Researcher: The target is the carrier domain of the nonribosomal peptide synthetase atnA from Emericella nidulans: VPGSEAEKVIQGAVSKVLNIPAEKIALNRSFISLGGDSITAIKLMNQLRDAGVNFSIKELLRAGSIGELAGRVTSIS

The starting binder is an antibody Fv, numbered sequentially along each chain: VH: QVQLVQSGAEVKKPGSSVKVSCKASGYTFTNNYISWVRQAPGQGLEYLGYINANKGNTNYNEKFKGRVTITADKSTSTAYMELSSLRSEDTAVYYCARSYFDEDFPDPFYVWGQGTMVTVSS VL: DVVMTQSPLSLPVTLGQPASISCRSSQSLVASYFGTLLNWFQQRPGQSPRRLIYKASDRDSGVPDRFSGSGSGTDFTLKISRVEAEDVGVYYCMQAADLPFTFGQGTKLEIK

Backbone model:
Amino acid sequence: VPGSEAEKVIQGAVSKVLNIPAEKIALNRSFISLGGDSITAIKLMNQLRDAGVNFSIKELLRAGSIGELAGRVTSIS
Amino acid sequence: QVQLVQSGAEVKKPGSSVKVSCKASGYTFTNNYISWVRQAPGQGLEYLGYINANKGNTNYNEKFKGRVTITADKSTSTAYMELSSLRSEDTAVYYCARSYFDEDFPDPFYVWGQGTMVTVSS
Amino acid sequence: DVVMTQSPLSLPVTLGQPASISCRSSQSLVASYFGTLLNWFQQRPGQSPRRLIYKASDRDSGVPDRFSGSGSGTDFTLKISRVEAEDVGVYYCMQAADLPFTFGQGTKLEIK
């Protein structure tokens, strides 16, 4: 599924983890810049896995933006 | 070596607030987290929330959201937990605990403070 | 919230005998390359908790080797191969794989 669906899934998960409205999560922002940390990255990984999107803790913490993460998604299931 | 020293016991009336301090000594690691846990008399342990002492971001157990505020002062290496609108059910020993987390190494709750007894009674 | 269930809640043991405490989680505690984020704590009477085991099986520095942790996924065990008088206290498992962090109910170990 192309990036739009992946973008919405990742924004939704970040919204739940950080308690930020999903519409306020810009794709050019990183998880860290939005207030994420190593502990919340664990929760983010779990939320995404439940939605069929798999990332490691390192990927979540090192990505420069939400858009970058979305671009790495090849399928959602 | 890291030690966590907490402020002394407090007796409070219902409806008031309490603020407990937790001073870290020794030295401070990067990716340093201070968590708060309480234990009512004769009961188990209950997680309240944490602060990333370096960045200032917090996470709260939803059960206590709206009543608990966790802060830190990097210049004094001290974290604080404030609990408002106190009830008799909040009578407990309150502990701070230190964690280290980075992308490779999870090290939760490896050091605990000595505990602070908070008694809420009329 | 991840539910952590310990058994037994009360564990009387004869001095020198083995003891075993079970902890089950309502979901997997495996966190990718982080490992299994299950911890065991000991609380002696009148003291604050002390971590014994992290990552399900890794013993903290200074913890006697008679303490061992095992298990993965959702089922975990803390064993004491030979109980000593100093082991009296309450033992808690705790998961750090999801927020909020949650503890088991505690297991009170007593010498009978």

Where do they meet?

Modeller: The heavy chain covers the target's D37, I39 and I42 and pairs acidic side chains with its K58 and R62. The light chain shares the two isoleucines and reaches target K43, M45, N46 and I57. Every structure and outcome here comes from computation, with no assay behind it. Each round mutates the best design so far, the parent.

Researcher: What's the likely effect of heavy-chain E103W + light-chain D98W?

Modeller: A large predicted loss in binding. In the parent, heavy-chain E103 in CDR-H3 forms a salt bridge with target R62, and light-chain D98 in CDR-L3 forms one with target K43. Tryptophan replaces both charges with bulk, which may be why no reliable complex emerges.

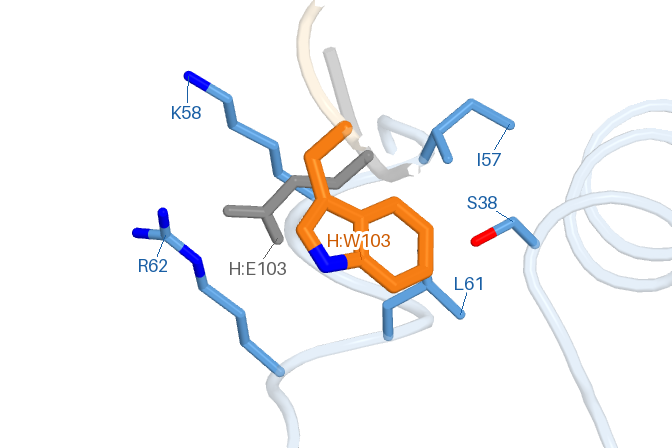
Heavy-chain E103W overlaid on the parent's pose near target K58 and R62, with the old side chain gray, the new orange and the target blue. Each close-up shows one of several predicted models, with close polar atoms joined by dashes; the text goes by what most predictions agree on, which may be fewer bonds.

Researcher: Does heavy-chain Y50V + E103P with light-chain D98P enhance predicted affinity?

Modeller: No, it is greatly diminished in the prediction. The same acids go, along with heavy-chain Y50 in CDR-H2, which hydrogen-bonds to target D37 and lies against I39. Prolines could also distort the loops, but the variant's placement is too uncertain to tell.

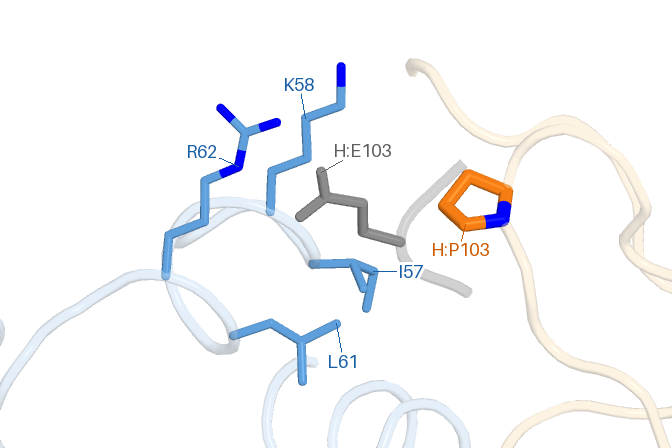
Heavy-chain E103P overlaid on the parent's pose near target K58 and R62.

Researcher: I need a binder at least as good as the parent. Does heavy-chain Y50H + F101I with light-chain V30G clear that bar?

Modeller: No, it is predicted to fall far short, with no dependable pose. Heavy-chain F101 in CDR-H3 normally covers target I39 and I42, while light-chain V30 in CDR-L1 only grazes target R49. Shrinking both heavy-chain aromatics plausibly matters most, though neither change is isolated.

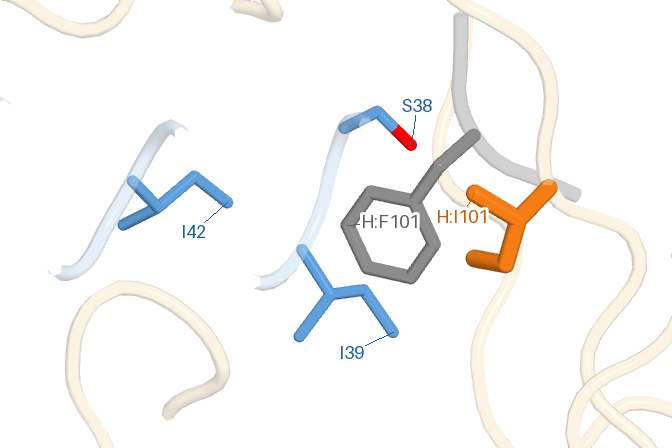
Heavy-chain F101I beside target S38, I39 and I42.

Researcher: Can you tell me whether heavy-chain Y33K with light-chain A97L + L99W damages the interface?

Modeller: Yes, modelled binding suffers badly, and the pose is unresolved. The parent's heavy-chain Y33 in CDR-H1 rests on target D37 and I39. In CDR-L3, light-chain A97 bonds through its backbone to target N46, and L99 fits against target I39, T40 and K43. Lysine might pair with the aspartate, but losing a ring and enlarging both CDR-L3 residues may spoil the fit.

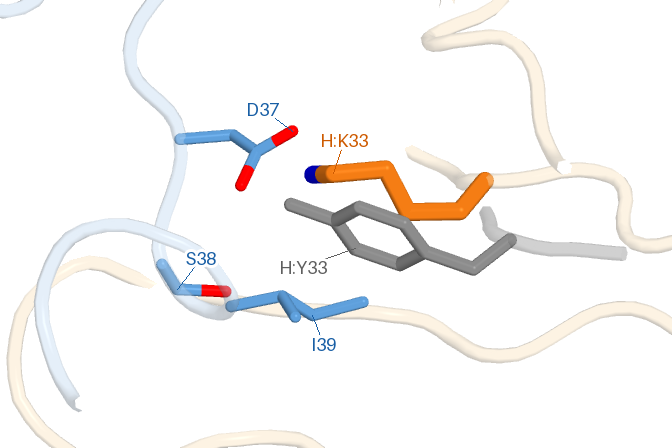
Heavy-chain Y33K beside target D37, S38 and I39.

Researcher: What should I expect from heavy-chain E103I with light-chain A96L + A97T?

Modeller: A large computed loss in binding, with no trustworthy pose. Isoleucine cannot form the salt bridge to target R62. Light-chain A96 in CDR-L3 only brushes target I42 in the parent, and the effect of enlarging it and its neighbour is unclear.

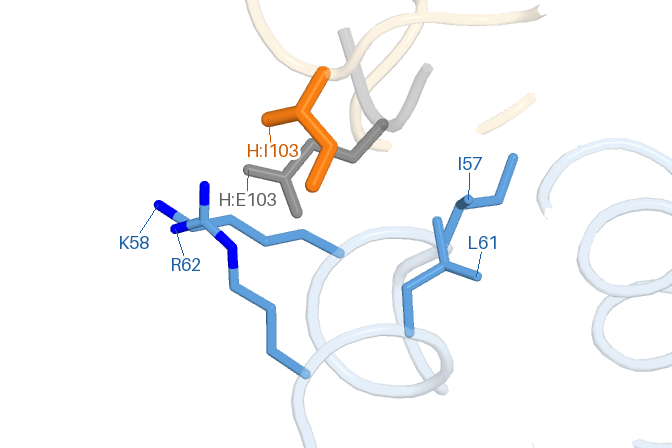
Heavy-chain E103I near target I57, K58, L61 and R62.

Researcher: Does heavy-chain E103I alone enhance modelled affinity?

Modeller: No, predicted affinity drops steeply, and the Fv again cannot be placed reliably. This isolates heavy-chain E103. Its carboxylate probably suits the basic patch of target K58 and R62 in a way a hydrocarbon cannot.

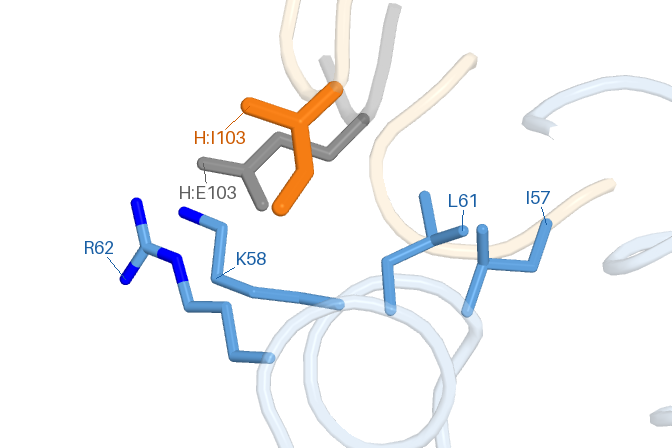
Heavy-chain E103I beside target K58 and R62.

Researcher: Is light-chain V30L + Y33D + A97T at least as good as the parent?

Modeller: Yes, it is predicted to surpass it and becomes the new parent. In CDR-L1, light-chain Y33 has no stable contact, whereas D33 sits against target S56 and I57 and hydrogen-bonds to the backbone of I57 and K58. Light-chain S32 gains a bond to that backbone too. Light-chain L30 only skims target M45 and R49, and T97 keeps the backbone bond to target N46. Aspartate is a good acceptor for backbone amides and seems the likeliest contributor, but the mutations arrive together.

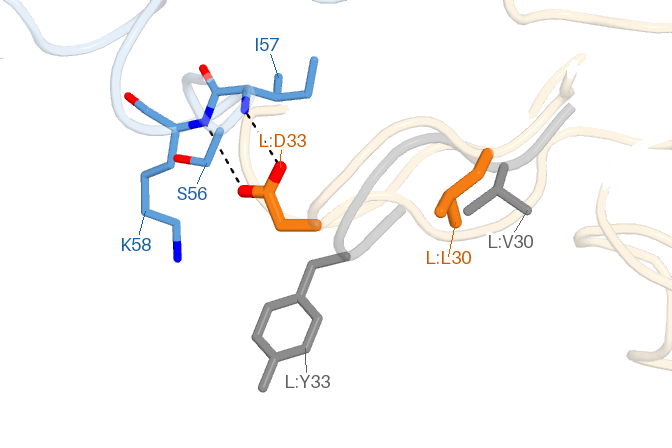
Light-chain Y33D and V30L with target S56, I57 and K58.

Researcher: Does heavy-chain F101L with light-chain S32T + L99D harm the interface?

Modeller: Yes, predicted binding suffers. Heavy-chain L101 touches target D37 and I39 but gives up I42. Light-chain T32 trades the bond to target I57 for contact with M45. Light-chain D99 gains a salt bridge with target K43 but abandons I39, as does heavy-chain Y33. New polar contacts apparently cannot repay the lost hydrophobic cover.

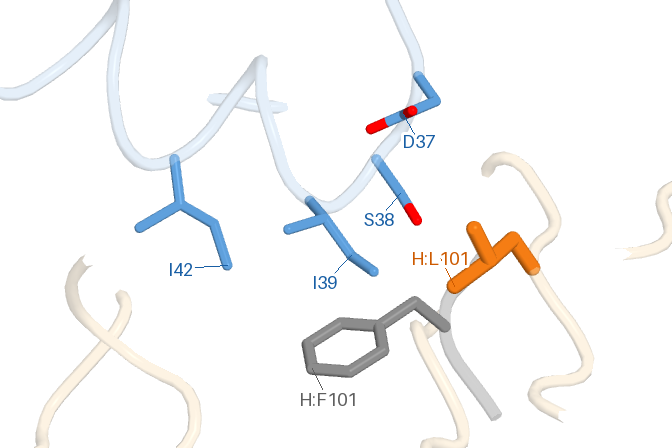
Heavy-chain F101L beside target D37, I39 and I42.

Researcher: What's the likely effect of heavy-chain Y50D + N52L with light-chain D98E?

Modeller: A predicted loss in binding. Heavy-chain D50 loses tyrosine's hydrogen bond and packing, and probably puts like charge near target D37. Heavy-chain L52 in CDR-H2 only grazes that aspartate, as the asparagine does. Light-chain E98 keeps its charge yet loses the salt bridge to target K43, suggesting that length matters too.

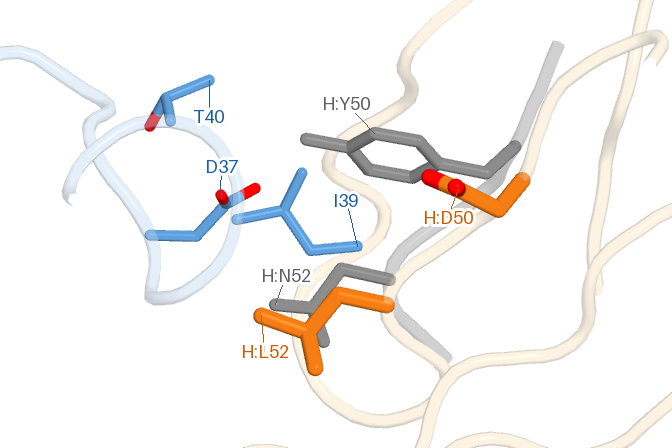
Heavy-chain Y50D and N52L near target D37, I39 and T40.

Researcher: Does heavy-chain E103I + light-chain A31G improve computed affinity over the parent?

Modeller: No, predicted affinity is much lower. Heavy-chain I103 lies against target K58, L61 and R62, but the salt bridge is gone. Light-chain position 31 in CDR-L1 stays peripheral, while neighbouring S32 loses its bond to target I57. Given the result for E103I alone, packing seems a poor substitute for charge here.

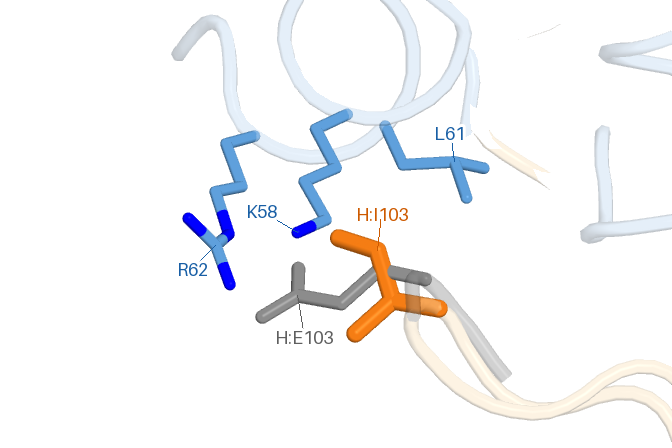
Heavy-chain E103I with target K58, L61 and R62.

Researcher: Does heavy-chain N52L alone meet the parent's standard?

Modeller: Yes, it exceeds it in the prediction and is carried forward. Leucine now packs against target D37, which asparagine hardly reaches. Heavy-chain Y33 gains a hydrogen bond to that aspartate, and heavy-chain N57 one to the backbone of target G35. Leucine may steady this polar network, so the earlier loss with N52L probably comes from its companion mutations.

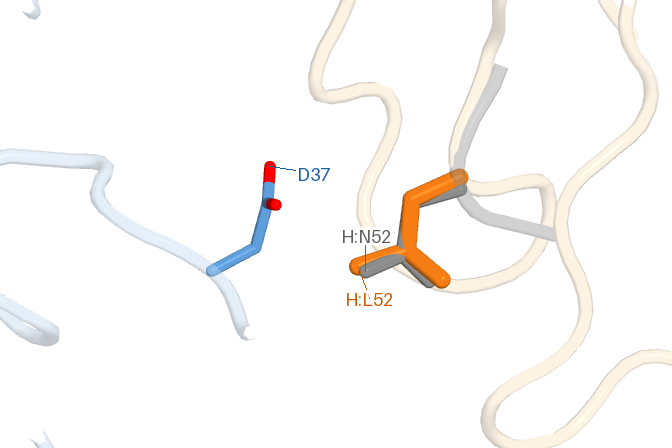
Heavy-chain N52L beside target D37.

Researcher: Would heavy-chain Y33W + N57Q + F101A damage the interface?

Modeller: Yes, binding is expected to suffer severely, and no credible pose remains. In the parent, heavy-chain Y33 and CDR-H2's N57 hydrogen-bond to target D37 and the backbone around it. Tryptophan lacks the hydroxyl, glutamine changes the reach, and alanine is probably too small to cover target I39 and I42. Any of these could contribute.

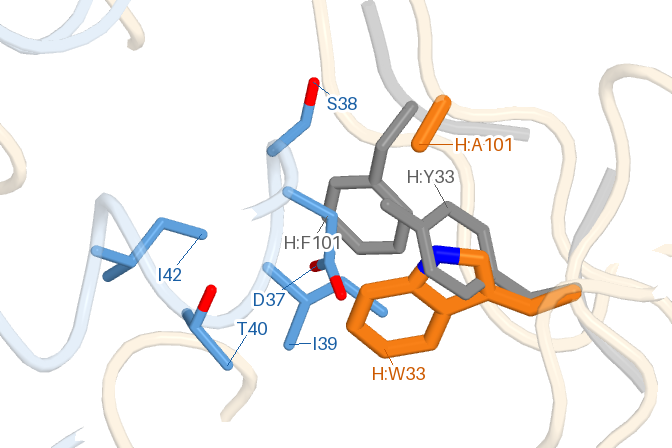
Heavy-chain Y33W and F101A overlaid on the parent's pose near target D37, I39 and I42.

Researcher: What is heavy-chain D102S with light-chain S32Y + F34Y likely to do?

Modeller: No real change is predicted, so the parent stays. Heavy-chain position 102 in CDR-H3 only brushes target S38 either way. In CDR-L1, light-chain Y34 preserves the ring's contact with target I42 and I57, while light-chain Y32 exchanges the bond to target I57 for packing against M45 and S56. The trades appear to balance.

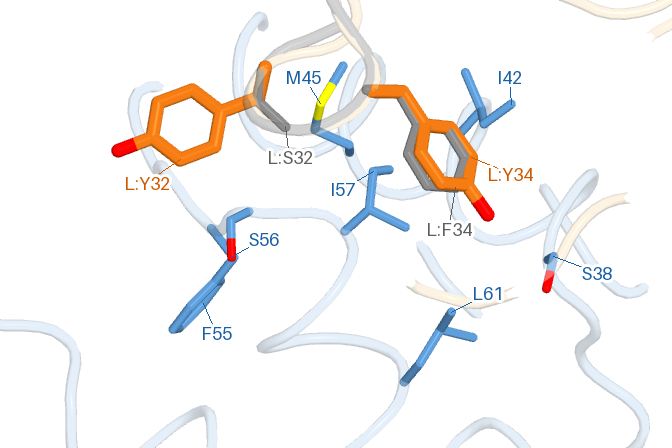
Light-chain S32Y and F34Y near target I42, M45, S56 and I57.

Researcher: Does heavy-chain K55R + light-chain S32V show higher predicted affinity than the parent?

Modeller: Yes, modelled affinity is enhanced, and both mutations are kept. Light-chain V32 gives up serine's bond to target I57, settles against M45 and R49, and bonds through its backbone to N46. A small hydrophobe plausibly suits that methionine. Light-chain D33 loses its bond to target K58, while light-chain D98 adds packing against target K43. Heavy-chain R55 in CDR-H2 makes only glancing contacts with target I32, G36 and D37, so its share is unclear.

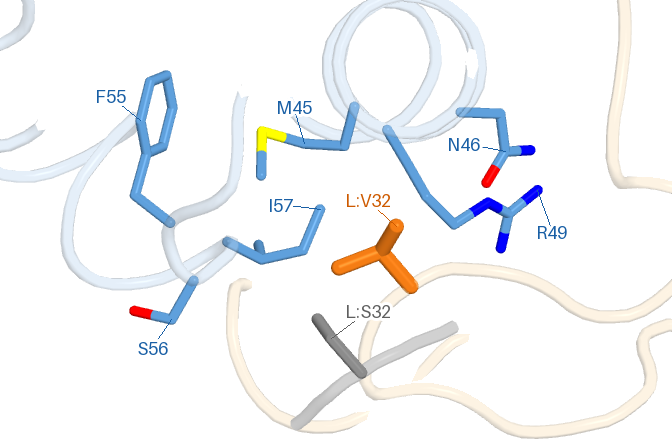
Light-chain S32V near target M45, N46, R49 and I57.

Researcher: Does heavy-chain E103P with light-chain F34Y + A56V at least match the parent?

Modeller: No, it is predicted to fall short. Heavy-chain P103 rests against target I57, K58 and L61 but cannot pair with R62. Light-chain Y34 adds a hydrogen bond to the backbone of target S38, and light-chain position 56 in CDR-L2 has no lasting contact either way. The missing salt bridge is a likely cause, though light-chain L37 and D98 also lose packing.

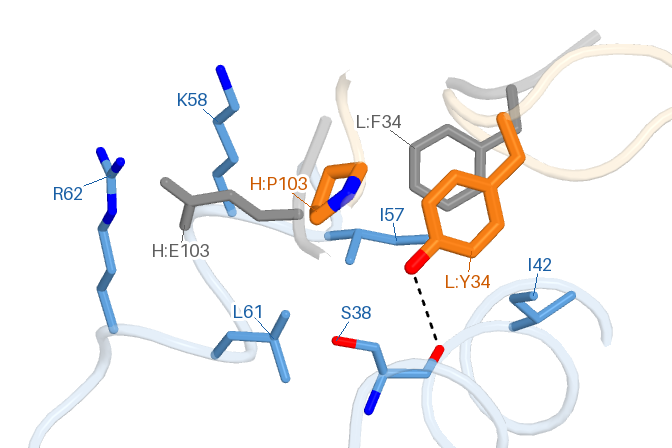
Heavy-chain E103P and light-chain F34Y near target S38, I42, K58 and R62.

Researcher: Can you say whether heavy-chain Y33M with light-chain T97D + L99W hurts the interface?

Modeller: Yes, computed binding suffers greatly, leaving no clear pose. Methionine cannot reproduce heavy-chain Y33's hydrogen bonds to target D37, S38 and I39. Tryptophan may crowd the place where light-chain L99 meets target I39, and the fate of light-chain T97's backbone bond to target N46 is unknown.

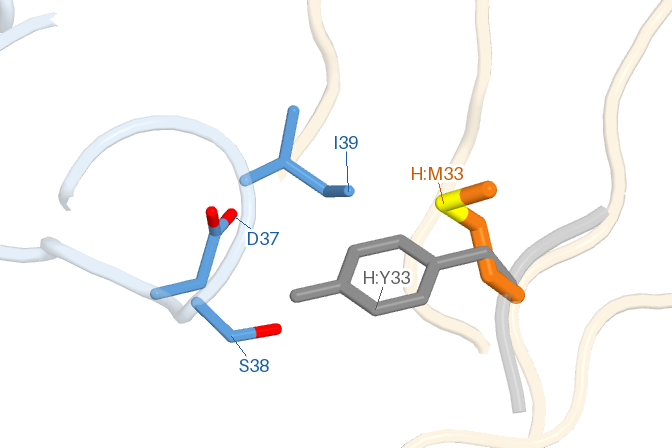
Heavy-chain Y33M beside target D37, S38 and I39.

Researcher: What's the expected effect of heavy-chain D104Y with light-chain D33Y + T97W?

Modeller: A large predicted loss in binding. Heavy-chain Y104 in CDR-H3 forfeits the salt bridge to target K58. Restoring light-chain Y33 keeps contact with target S56 but drops the bond to I57. Light-chain W97 leans on target N46 without the backbone bond, and light-chain L30 and V32 lose their backbone bonds too, perhaps because the large rings displace CDR-L1.

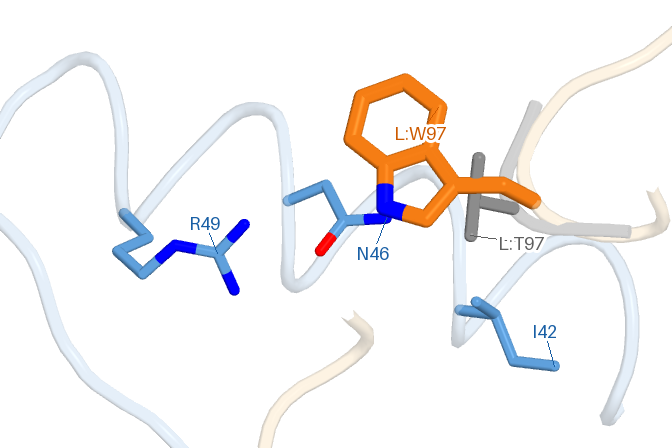
Light-chain T97W near target I42, N46 and R49.

Researcher: Does heavy-chain Y50R + light-chain V32A raise predicted affinity?

Modeller: No, modelled affinity falls sharply. Heavy-chain R50 forms a salt bridge with target D37 but loses tyrosine's packing. Heavy-chain Y33, N57 and F101 also lose contacts with target I39, D37 and I42, respectively. Light-chain A32 lets go of target M45, N46 and R49. Complementary charge seems insufficient when the fit loosens in both places.

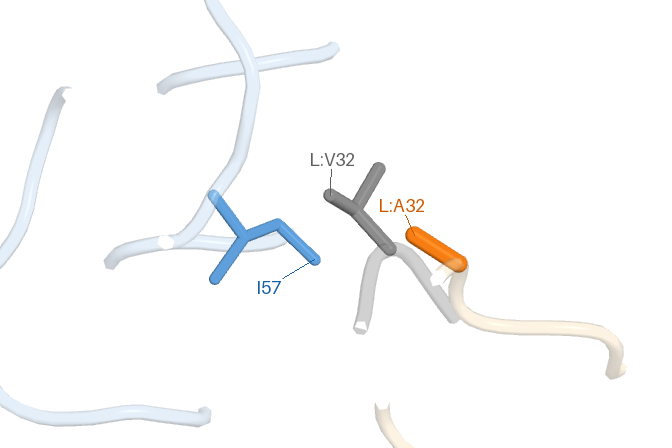
Light-chain V32A near target I57, with the parent overlaid on the variant's pose.

Researcher: Which design comes out best overall?

Modeller: The one carrying heavy-chain N52L + K55R and light-chain V30L + S32V + Y33D + A97T. It is predicted to bind far better than the start, with a confidently modelled interface: VH: QVQLVQSGAEVKKPGSSVKVSCKASGYTFTNNYISWVRQAPGQGLEYLGYILANRGNTNYNEKFKGRVTITADKSTSTAYMELSSLRSEDTAVYYCARSYFDEDFPDPFYVWGQGTMVTVSS VL: DVVMTQSPLSLPVTLGQPASISCRSSQSLLAVDFGTLLNWFQQRPGQSPRRLIYKASDRDSGVPDRFSGSGSGTDFTLKISRVEAEDVGVYYCMQATDLPFTFGQGTKLEIK

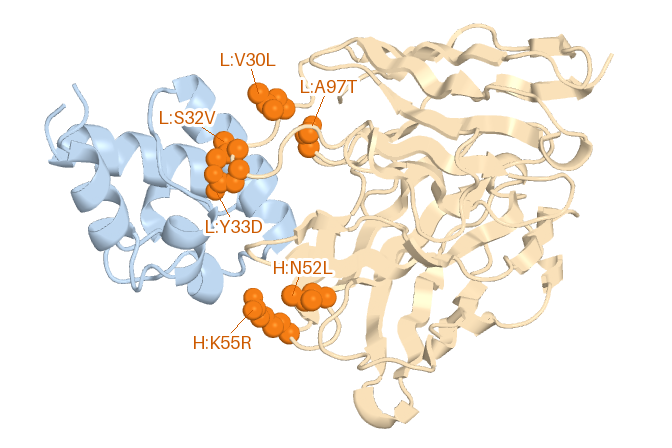
The final complex, with the target pale blue, the binder pale orange and side chains that differ from the start as orange spheres.

Researcher: So what does this target want from a binder?

Modeller: The predictions favor acids facing its basic residues: heavy-chain E103 at target R62, heavy-chain D104 at target K58 and light-chain D98 at target K43. Only E103 is tested alone. Around target D37, they favor hydrogen bonds from heavy-chain Y33, Y50 and N57, with leucine at heavy-chain 52 packing alongside. Target I39 and I42 appear to want hydrophobic cover from heavy-chain F101 and light-chain F34, L37, L99 and F101.

In CDR-L1, the favored combinations put aspartate at light-chain 33 against the backbone of target I57, and valine at light-chain 32 against target M45. At light-chain 97, both alanine and threonine preserve the backbone bond to target N46.

The predictions argue against replacing the interface acids with hydrophobes, shrinking the heavy-chain aromatics or putting tryptophan into CDR-L3, though most of that evidence comes from combined mutations. They also disfavor gaining a salt bridge at the expense of packing around target I39.